Designing a Minibinder Against a Bacterial Polymer-Forming Cytoskeletal Protein

The target was a bacterial polymer-forming cytoskeletal protein, or possibly one domain of it.

Target sequence: MADKRADGDIIAFLGRGTEFDGKLIIKGSIRIDGEFKGEILGSGTLIIGEGANVEADIAVDNLLIFGGVKGNCHIGERVEICSTGKLVGNLKTPAFIVQEGATFDGDCQMGSKTARESLEEG

Starting binder sequence: SLLKASFEENEDSATAYFSVRNKNGELLEIRITLETKKPEQRKMFLKMAEQMREELKKMEEELKNQ

The predicted pose of the binder on its target:
């Protein structure tokens, strides 16, 4: 397996050659292999498979991009654009990894503390 | 190994739920809801969910025979 983080715990959905639009709400670890347009919300890990094209506002805990993503991403833990991946749009995430060969075209805000943490320190 | 799967369709959404036990014995719950007003997309989503249920069952049977 070239990417062991996805091994065995991932449900592949929206298979290659399919096209969906609307609002996708997820819990757990999910991989998208087709085309999707709209919004993706949830908790857990979202993997955009190689060959997939997603045009959506995305809010999940972890985002792993092997395919194409266009839209605004608010990620709670970590984003990784893998060597085949492409992200176009604005990104807010505490951790952002871009592998050699990946494409990112947009703005990224990182390292922000939550408002709750800032208030508690006061 | 697949423990449970259930699927639901409403006028505005379709949901697939899976409960799976991984190699480490951990229980994993996966839920996916597609909200869409297009009934053909909800039906296709549920067909893909049924295909995934069958694939998980097939993989479990192969592992038991090893």
């Amino acid at each position: 397996m070239a990417d062991k983080r996805a091994d065995g715990d991932i449900i592949a959905f929206l298979g290659r050659g399919t096209e969906f639009d609307g609002k996708l709400i997820i819990k757990g670890s999910i991989r998208i292999d087709g085309e999707f347009k709209g919004e993706i919300l949830g908790s857990g890990t979202l993997i955009i498979g190689e060959g997939a094209n997603v045009e959506a506002d995305i809010a999940v805990d972890n985002l792993l991009i092997f395919g194409g993503v266009k839209g605004n991403c608010h990620i709670g833990e970590r984003v990784e654009i893998c060597s085949t991946g492409k992200l176009v749009g604005n990104l807010k995430t505490p951790a952002f990894i871009v592998q050699e060969g990946a494409t990112f075209d947009g703005d990224c805000q990182m390292g922000s503390k939550t408002a709750r943490e800032s208030l508690e320190e006061g | 190994s697949l423990l449970k799967a259930s699927f639901e369709e409403n006028e505005d959404s379709a949901t697939a739920y899976f409960s799976v036990r991984n190699k480490n014995g951990e229980l994993l719950e996966i839920r996916i809801t597609l909200e869409t007003k297009k009934p053909e997309q909800r039906k296709m989503f549920l067909k893909m969910a049924e295909q995934m249920r069958e694939e998980l069952k097939k993989m479990e049977e192969e592992l038991k025979n090893q």

All structures were computer models, and effects on binding were predicted from those models rather than measured.

The first design changed the binder's V to Y at position 20 and Q to L at position 41, and it outperformed the starting sequence in silico. On the second strand, V20 had made no lasting contact, whereas Y20 hydrogen-bonded to the backbone of target D9 and lay against target I11. In the helix, Q41 had hydrogen-bonded to target E19 and D21 while touching target F20. Leucine kept only the F20 contact, and binder T36 also lost its bond to target D21. Added nonpolar contact may have outweighed these losses. The design became the current lead.

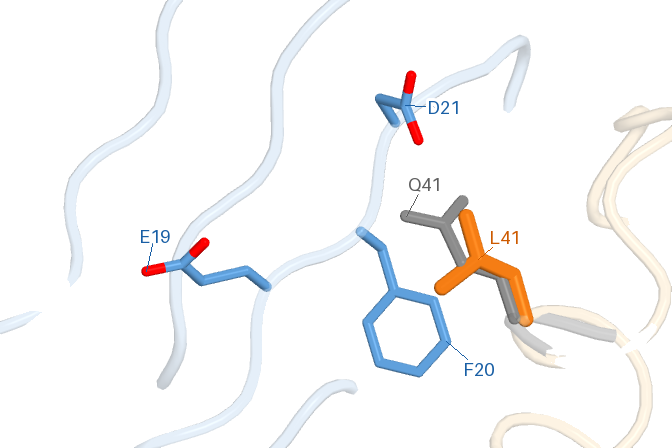
Q to L at position 41 near target E19, F20 and D21, with the old side chain gray, the new one orange and target residues blue. Throughout, dashed lines are the polar contacts of just the one model drawn; the discussion ignores those that don't recur across predictions.

Mutating E to V at position 35 and K to F at position 38 was predicted to be deleterious. On the third strand, V35 preserved the backbone hydrogen bond to target K23 but no longer reached target I25. In the following loop, K38 had formed a salt bridge with target D21, which uncharged phenylalanine could not replace. Either loss could have mattered, and the pair was dropped.

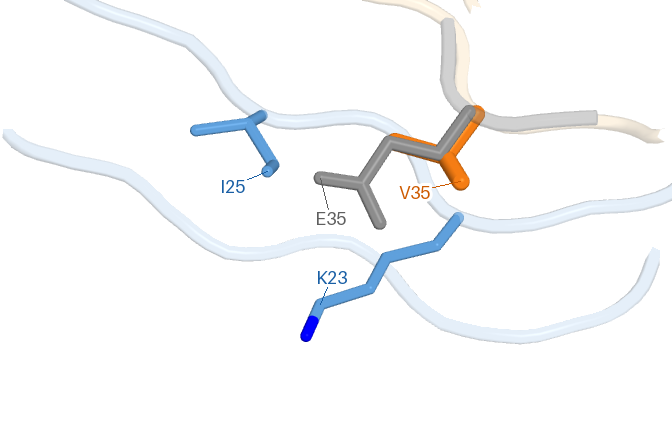
E to V at position 35, with target K23 and I25.

With Y to T at position 20 and R to D at position 31, computed binding went up. T20 gave up the tyrosine's contacts with target D9 and I11. On the third strand, R31 had placed a positive charge near target K27, and aspartate removed that repulsion while keeping the backbone hydrogen bond. Charge relief was the likelier explanation, although it was not tested alone. Both mutations entered the current lead.

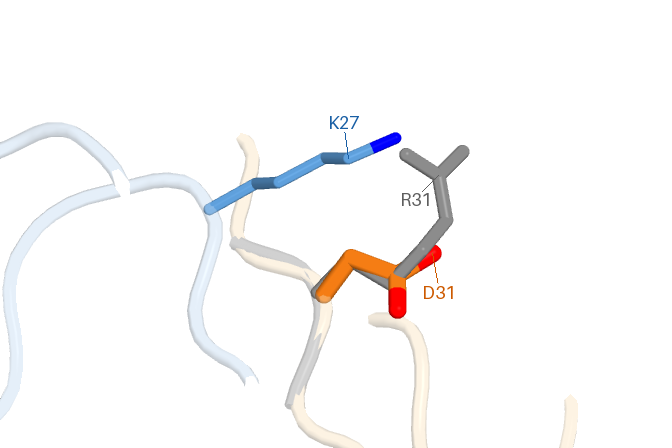
R to D at position 31, with target K27.

A design with E to K at position 40 and R to K at position 53 was expected to be a weaker binder. Neither helix position held a contact with the target before or after, so the contacts did not explain the decline. The current lead was retained.

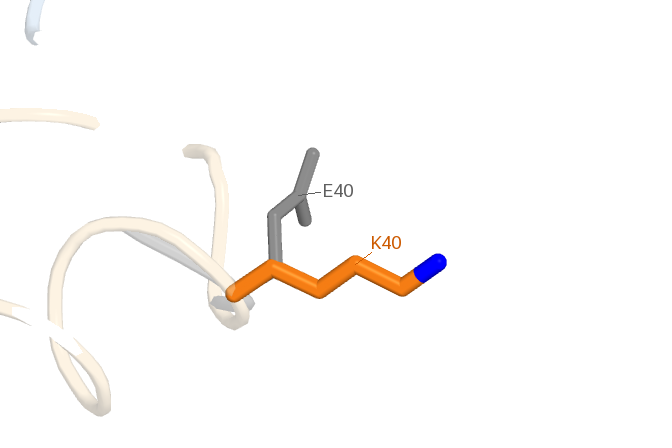
E to K at position 40, with no target residue close enough to draw.

Computed binding fell sharply after L to D at position 2 and I to E at position 30. Binder L2 had been a loop residue without a partner, but binder I30, on the third strand, had nestled against target I11, S29 and I30. The mutant could not be placed on the target with confidence, so its contacts were unknown. A charge in this largely nonpolar patch was a plausible cause, and the design was discarded.

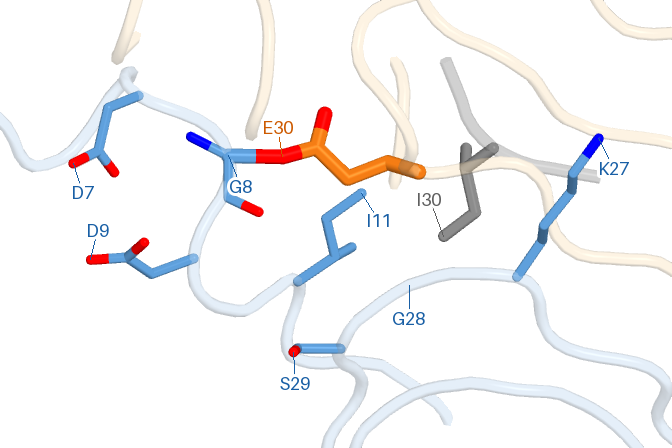
I to E at position 30, with target residues including D9, I11 and S29.

The combination of K to Y at position 38 and A to S at position 49 underperformed in silico and was set aside. As with phenylalanine, an aromatic residue at 38 forfeited the salt bridge to target D21, and new contacts to D21 from binder T36 and L41 apparently did not compensate. In the helix, S49 still touched target F13, though a polar hydroxyl may have suited that ring less than alanine's methyl group.

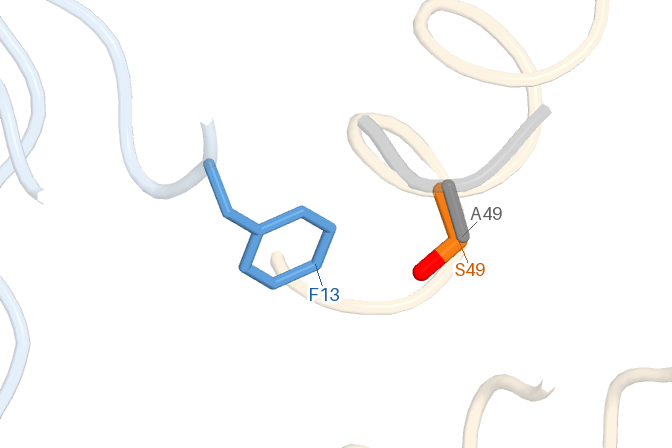
A to S at position 49, with target F13.

Pairing S to A at position 13 with I to E at position 30 was predicted to be strongly deleterious. Binder position 13, on the second strand, stayed clear of the target. Binder E30 lost the contacts with target I11, S29 and I30, resting instead on target G28 with its negative charge near target D9. Two large declines with different accompanying mutations pointed to this glutamate, probably through lost packing and repulsion. The current lead stood.

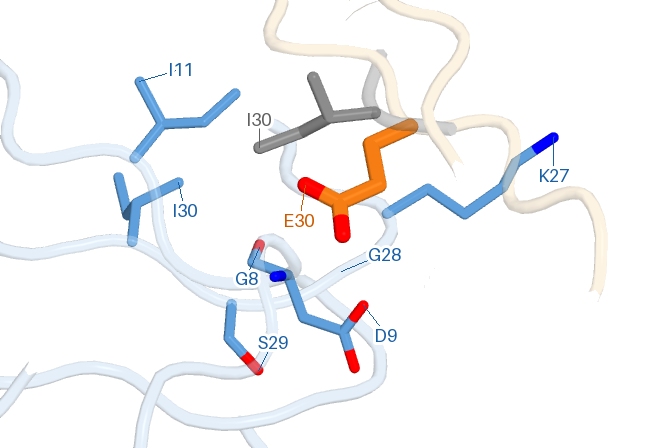
I to E at position 30, with target residues including D9, I11, G28 and I30.

Changing I to L at position 32 and K to R at position 38 was predicted to be neutral. On the third strand, L32 still met target F13 and I30 but exchanged target L24 for I26, and binder L34 also lost touch with L24. R38 maintained the salt bridge to target D21. Both mutations conserved the side chain's chemistry, which probably explained the tolerance, but neither was adopted.

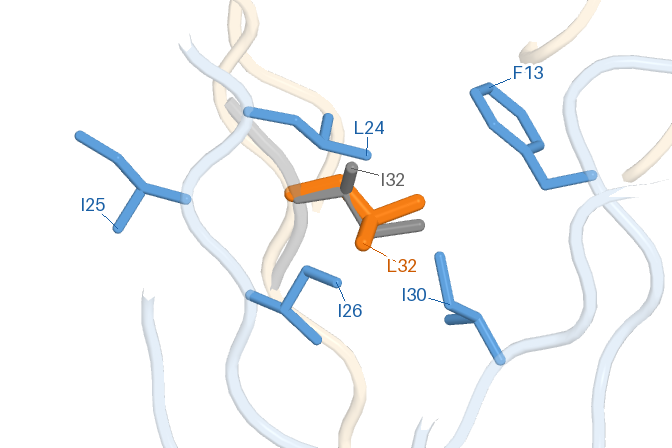
I to L at position 32, with target residues including F13, L24, I26 and I30.

Computed binding went down with D to L at position 31 and K to R at position 38. The backbone bond to target K27 and the salt bridge to target D21 both survived. Since R38 had just been tolerated, suspicion fell on L31, which offered no negative charge to complement the nearby target lysine. The current lead kept D31 and K38.

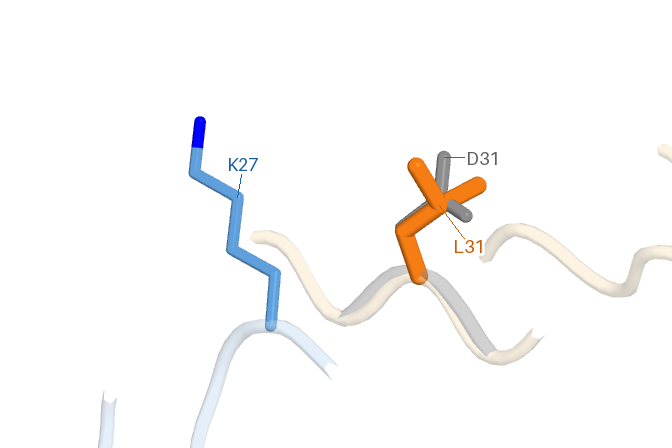
D to L at position 31, with target K27.

The design carrying L to F at position 3 and A to G at position 49 also underperformed the current lead in silico. Loop position 3 engaged the target in neither form. Without alanine's methyl group, G49 only grazed target F13, and glycine also tends to destabilize helices. Either effect could have contributed, and the design was not kept.

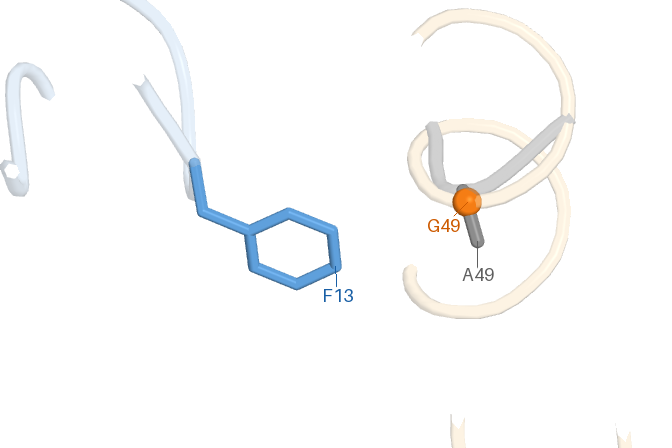
A to G at position 49, with target F13.

Mutation of T to I at position 33 and F to M at position 45 gave what was expected to be a much weaker binder. T33 had joined the third strand to target I25 through a backbone hydrogen bond, and F45 had pressed against target F13 from the helix. No reliable bound arrangement emerged for the mutant, so the loss of aromatic packing was only a possible explanation. Both mutations were rejected.

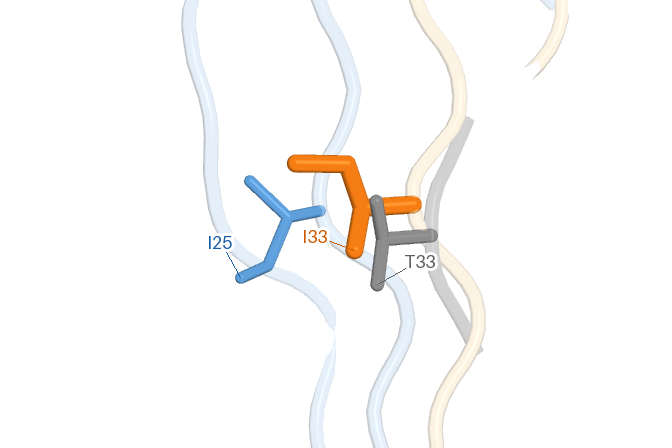
T to I at position 33, with target I25.

Computed binding was essentially unchanged by K to R at position 23 and M to N at position 48. Binder loop position 23 remained out of contact. In the helix, M48 had covered target L14, T18 and F20. The shorter, polar N48 instead touched target F13 and hydrogen-bonded to the backbone of target G15, while binder M52 also reached F13. These gains may have balanced the lost packing, and the current lead stayed in place.

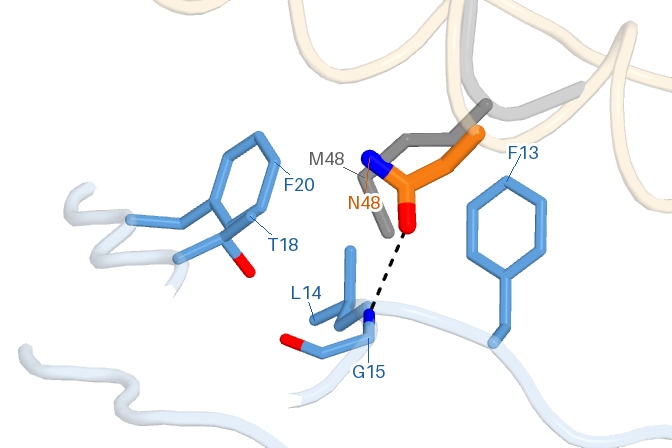
M to N at position 48, with target F13, L14, G15, T18 and F20.

Introducing I to V at position 30 and L to Q at position 41 was predicted to be deleterious. The smaller V30 retained target I11 but lost target S29 and I30. Q41 restored the original hydrogen bonds to target E19 and D21, yet these did not rescue the design. The result fitted a preference for fuller nonpolar packing at one or both sites, and neither mutation was carried forward.

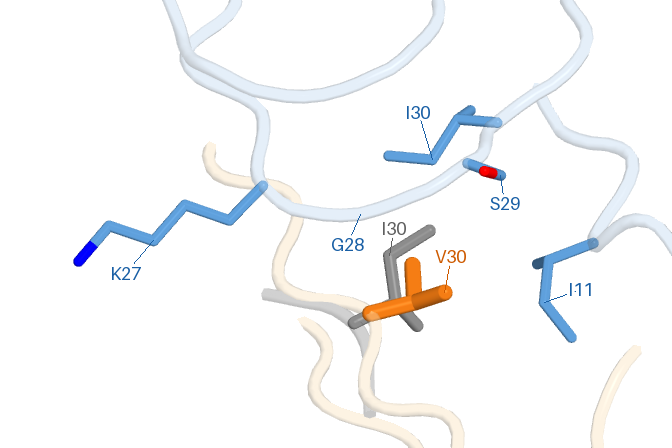
I to V at position 30, with target residues including I11, S29 and I30.

A design combining T to Y at position 20 with L to Q at position 28 outperformed in silico and became the current lead. This time Y20 only brushed target D9 and I11. At the start of the third strand, L28 had lain against those same residues, whereas Q28 made no persistent contact. The contacts did not readily explain the gain, although a polar side chain may have been better suited to the vicinity of the charged D9.

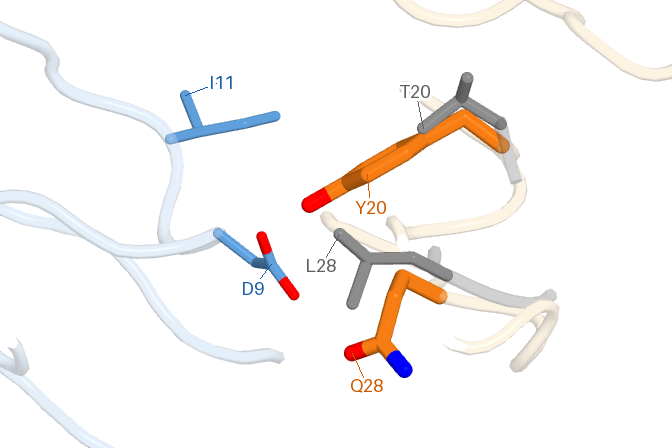
L to Q at position 28 and T to Y at position 20, with target D9 and I11.

Against this lead, Y to F at position 20 and I to L at position 32 lowered computed binding. Binder F20 rested on target I11, and L32 again traded target L24 for I26. Binder N22 gained a hydrogen bond to target D9, but binder E26 came near that like charge, and binder F18 and L34 lost target F13 and L24, respectively. L32 had been tolerated earlier, so the missing tyrosine hydroxyl or the combined rearrangement may have been responsible. The design was dropped.

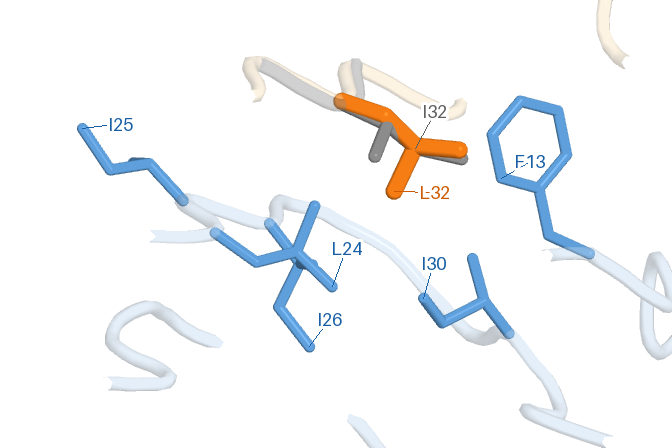
I to L at position 32, with target residues including F13, L24, I26 and I30.

Replacing T with I at position 33 and M with W at position 48 was expected to give a weaker binder. I33 kept the backbone bond to target I25, suggesting that it had not by itself disrupted the earlier design with M45. W48 touched target F13 but abandoned target L14, G15, T18 and F20, and binder F18 and D31 lost packing as well. The rigid ring probably fitted less well than flexible methionine and, unlike asparagine, gained no hydrogen bond. The current lead was unchanged.

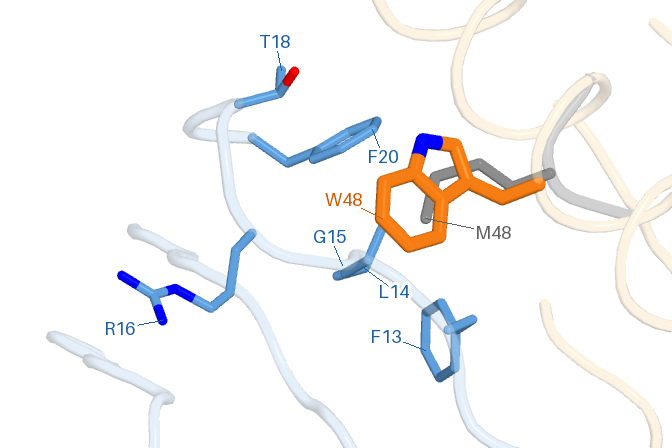
M to W at position 48, with target residues including F13, L14, G15, T18 and F20.

The mutations F to H at position 18 and L to V at position 41 were predicted to be strongly deleterious. On the second strand, F18 had bridged target I11 and F13, and the more polar histidine held neither. V41 still touched target F20, which binder F45 now also reached. The lost contacts at 18 were the likelier cause, though valine is also less favorable in a helix. Neither mutation was retained.

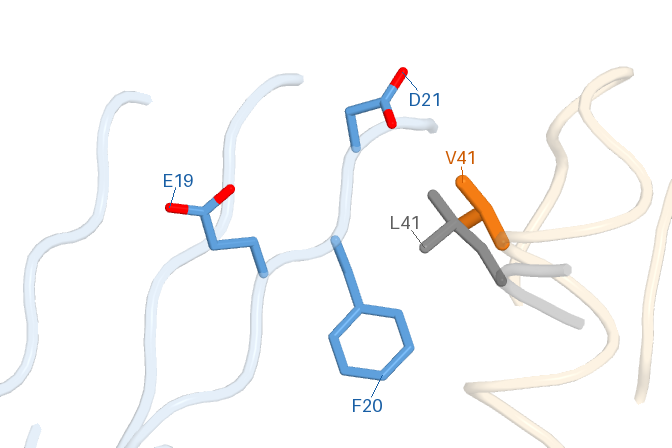
L to V at position 41, with target E19, F20 and D21.

The best design overall therefore differed from the start by V to Y at position 20, L to Q at position 28, R to D at position 31 and Q to L at position 41. It had a confidently modelled interface and was expected to be a much stronger binder than the starting sequence.

Final binder sequence: SLLKASFEENEDSATAYFSYRNKNGELQEIDITLETKKPELRKMFLKMAEQMREELKKMEEELKNQ

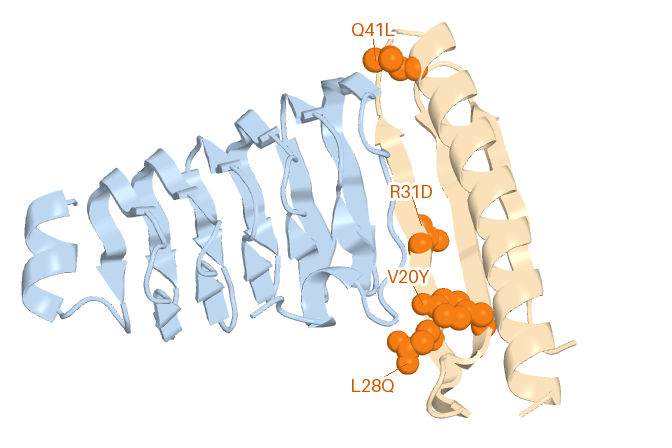
The whole final complex, with the target pale blue, the binder pale orange and side chains that differ from the start as orange spheres.

For this target, the predictions favored a binder strand whose positions 31, 33 and 35 paired with the backbone of target K27, I25 and K23. Beside it, they favored nonpolar side chains covering target I11, F13, F20, L24 and I30, supplied by binder F18, I30, I32 and L34 on the strands and L41, M44, F45, M48, A49 and M52 on the helix. At the edges, they favored an acidic residue at binder position 31 near target K27 and a basic one at 38 facing target D21. Binder Y20 and Q28 were favored together, for unclear reasons.

The predictions argued most clearly against glutamate at binder position 30. Designs with H18 or M45 also fared very poorly in silico, and those with V30, an aromatic residue at 38, W48, or serine or glycine at 49 underperformed. Because mutations came in pairs, these individual preferences remained inferences.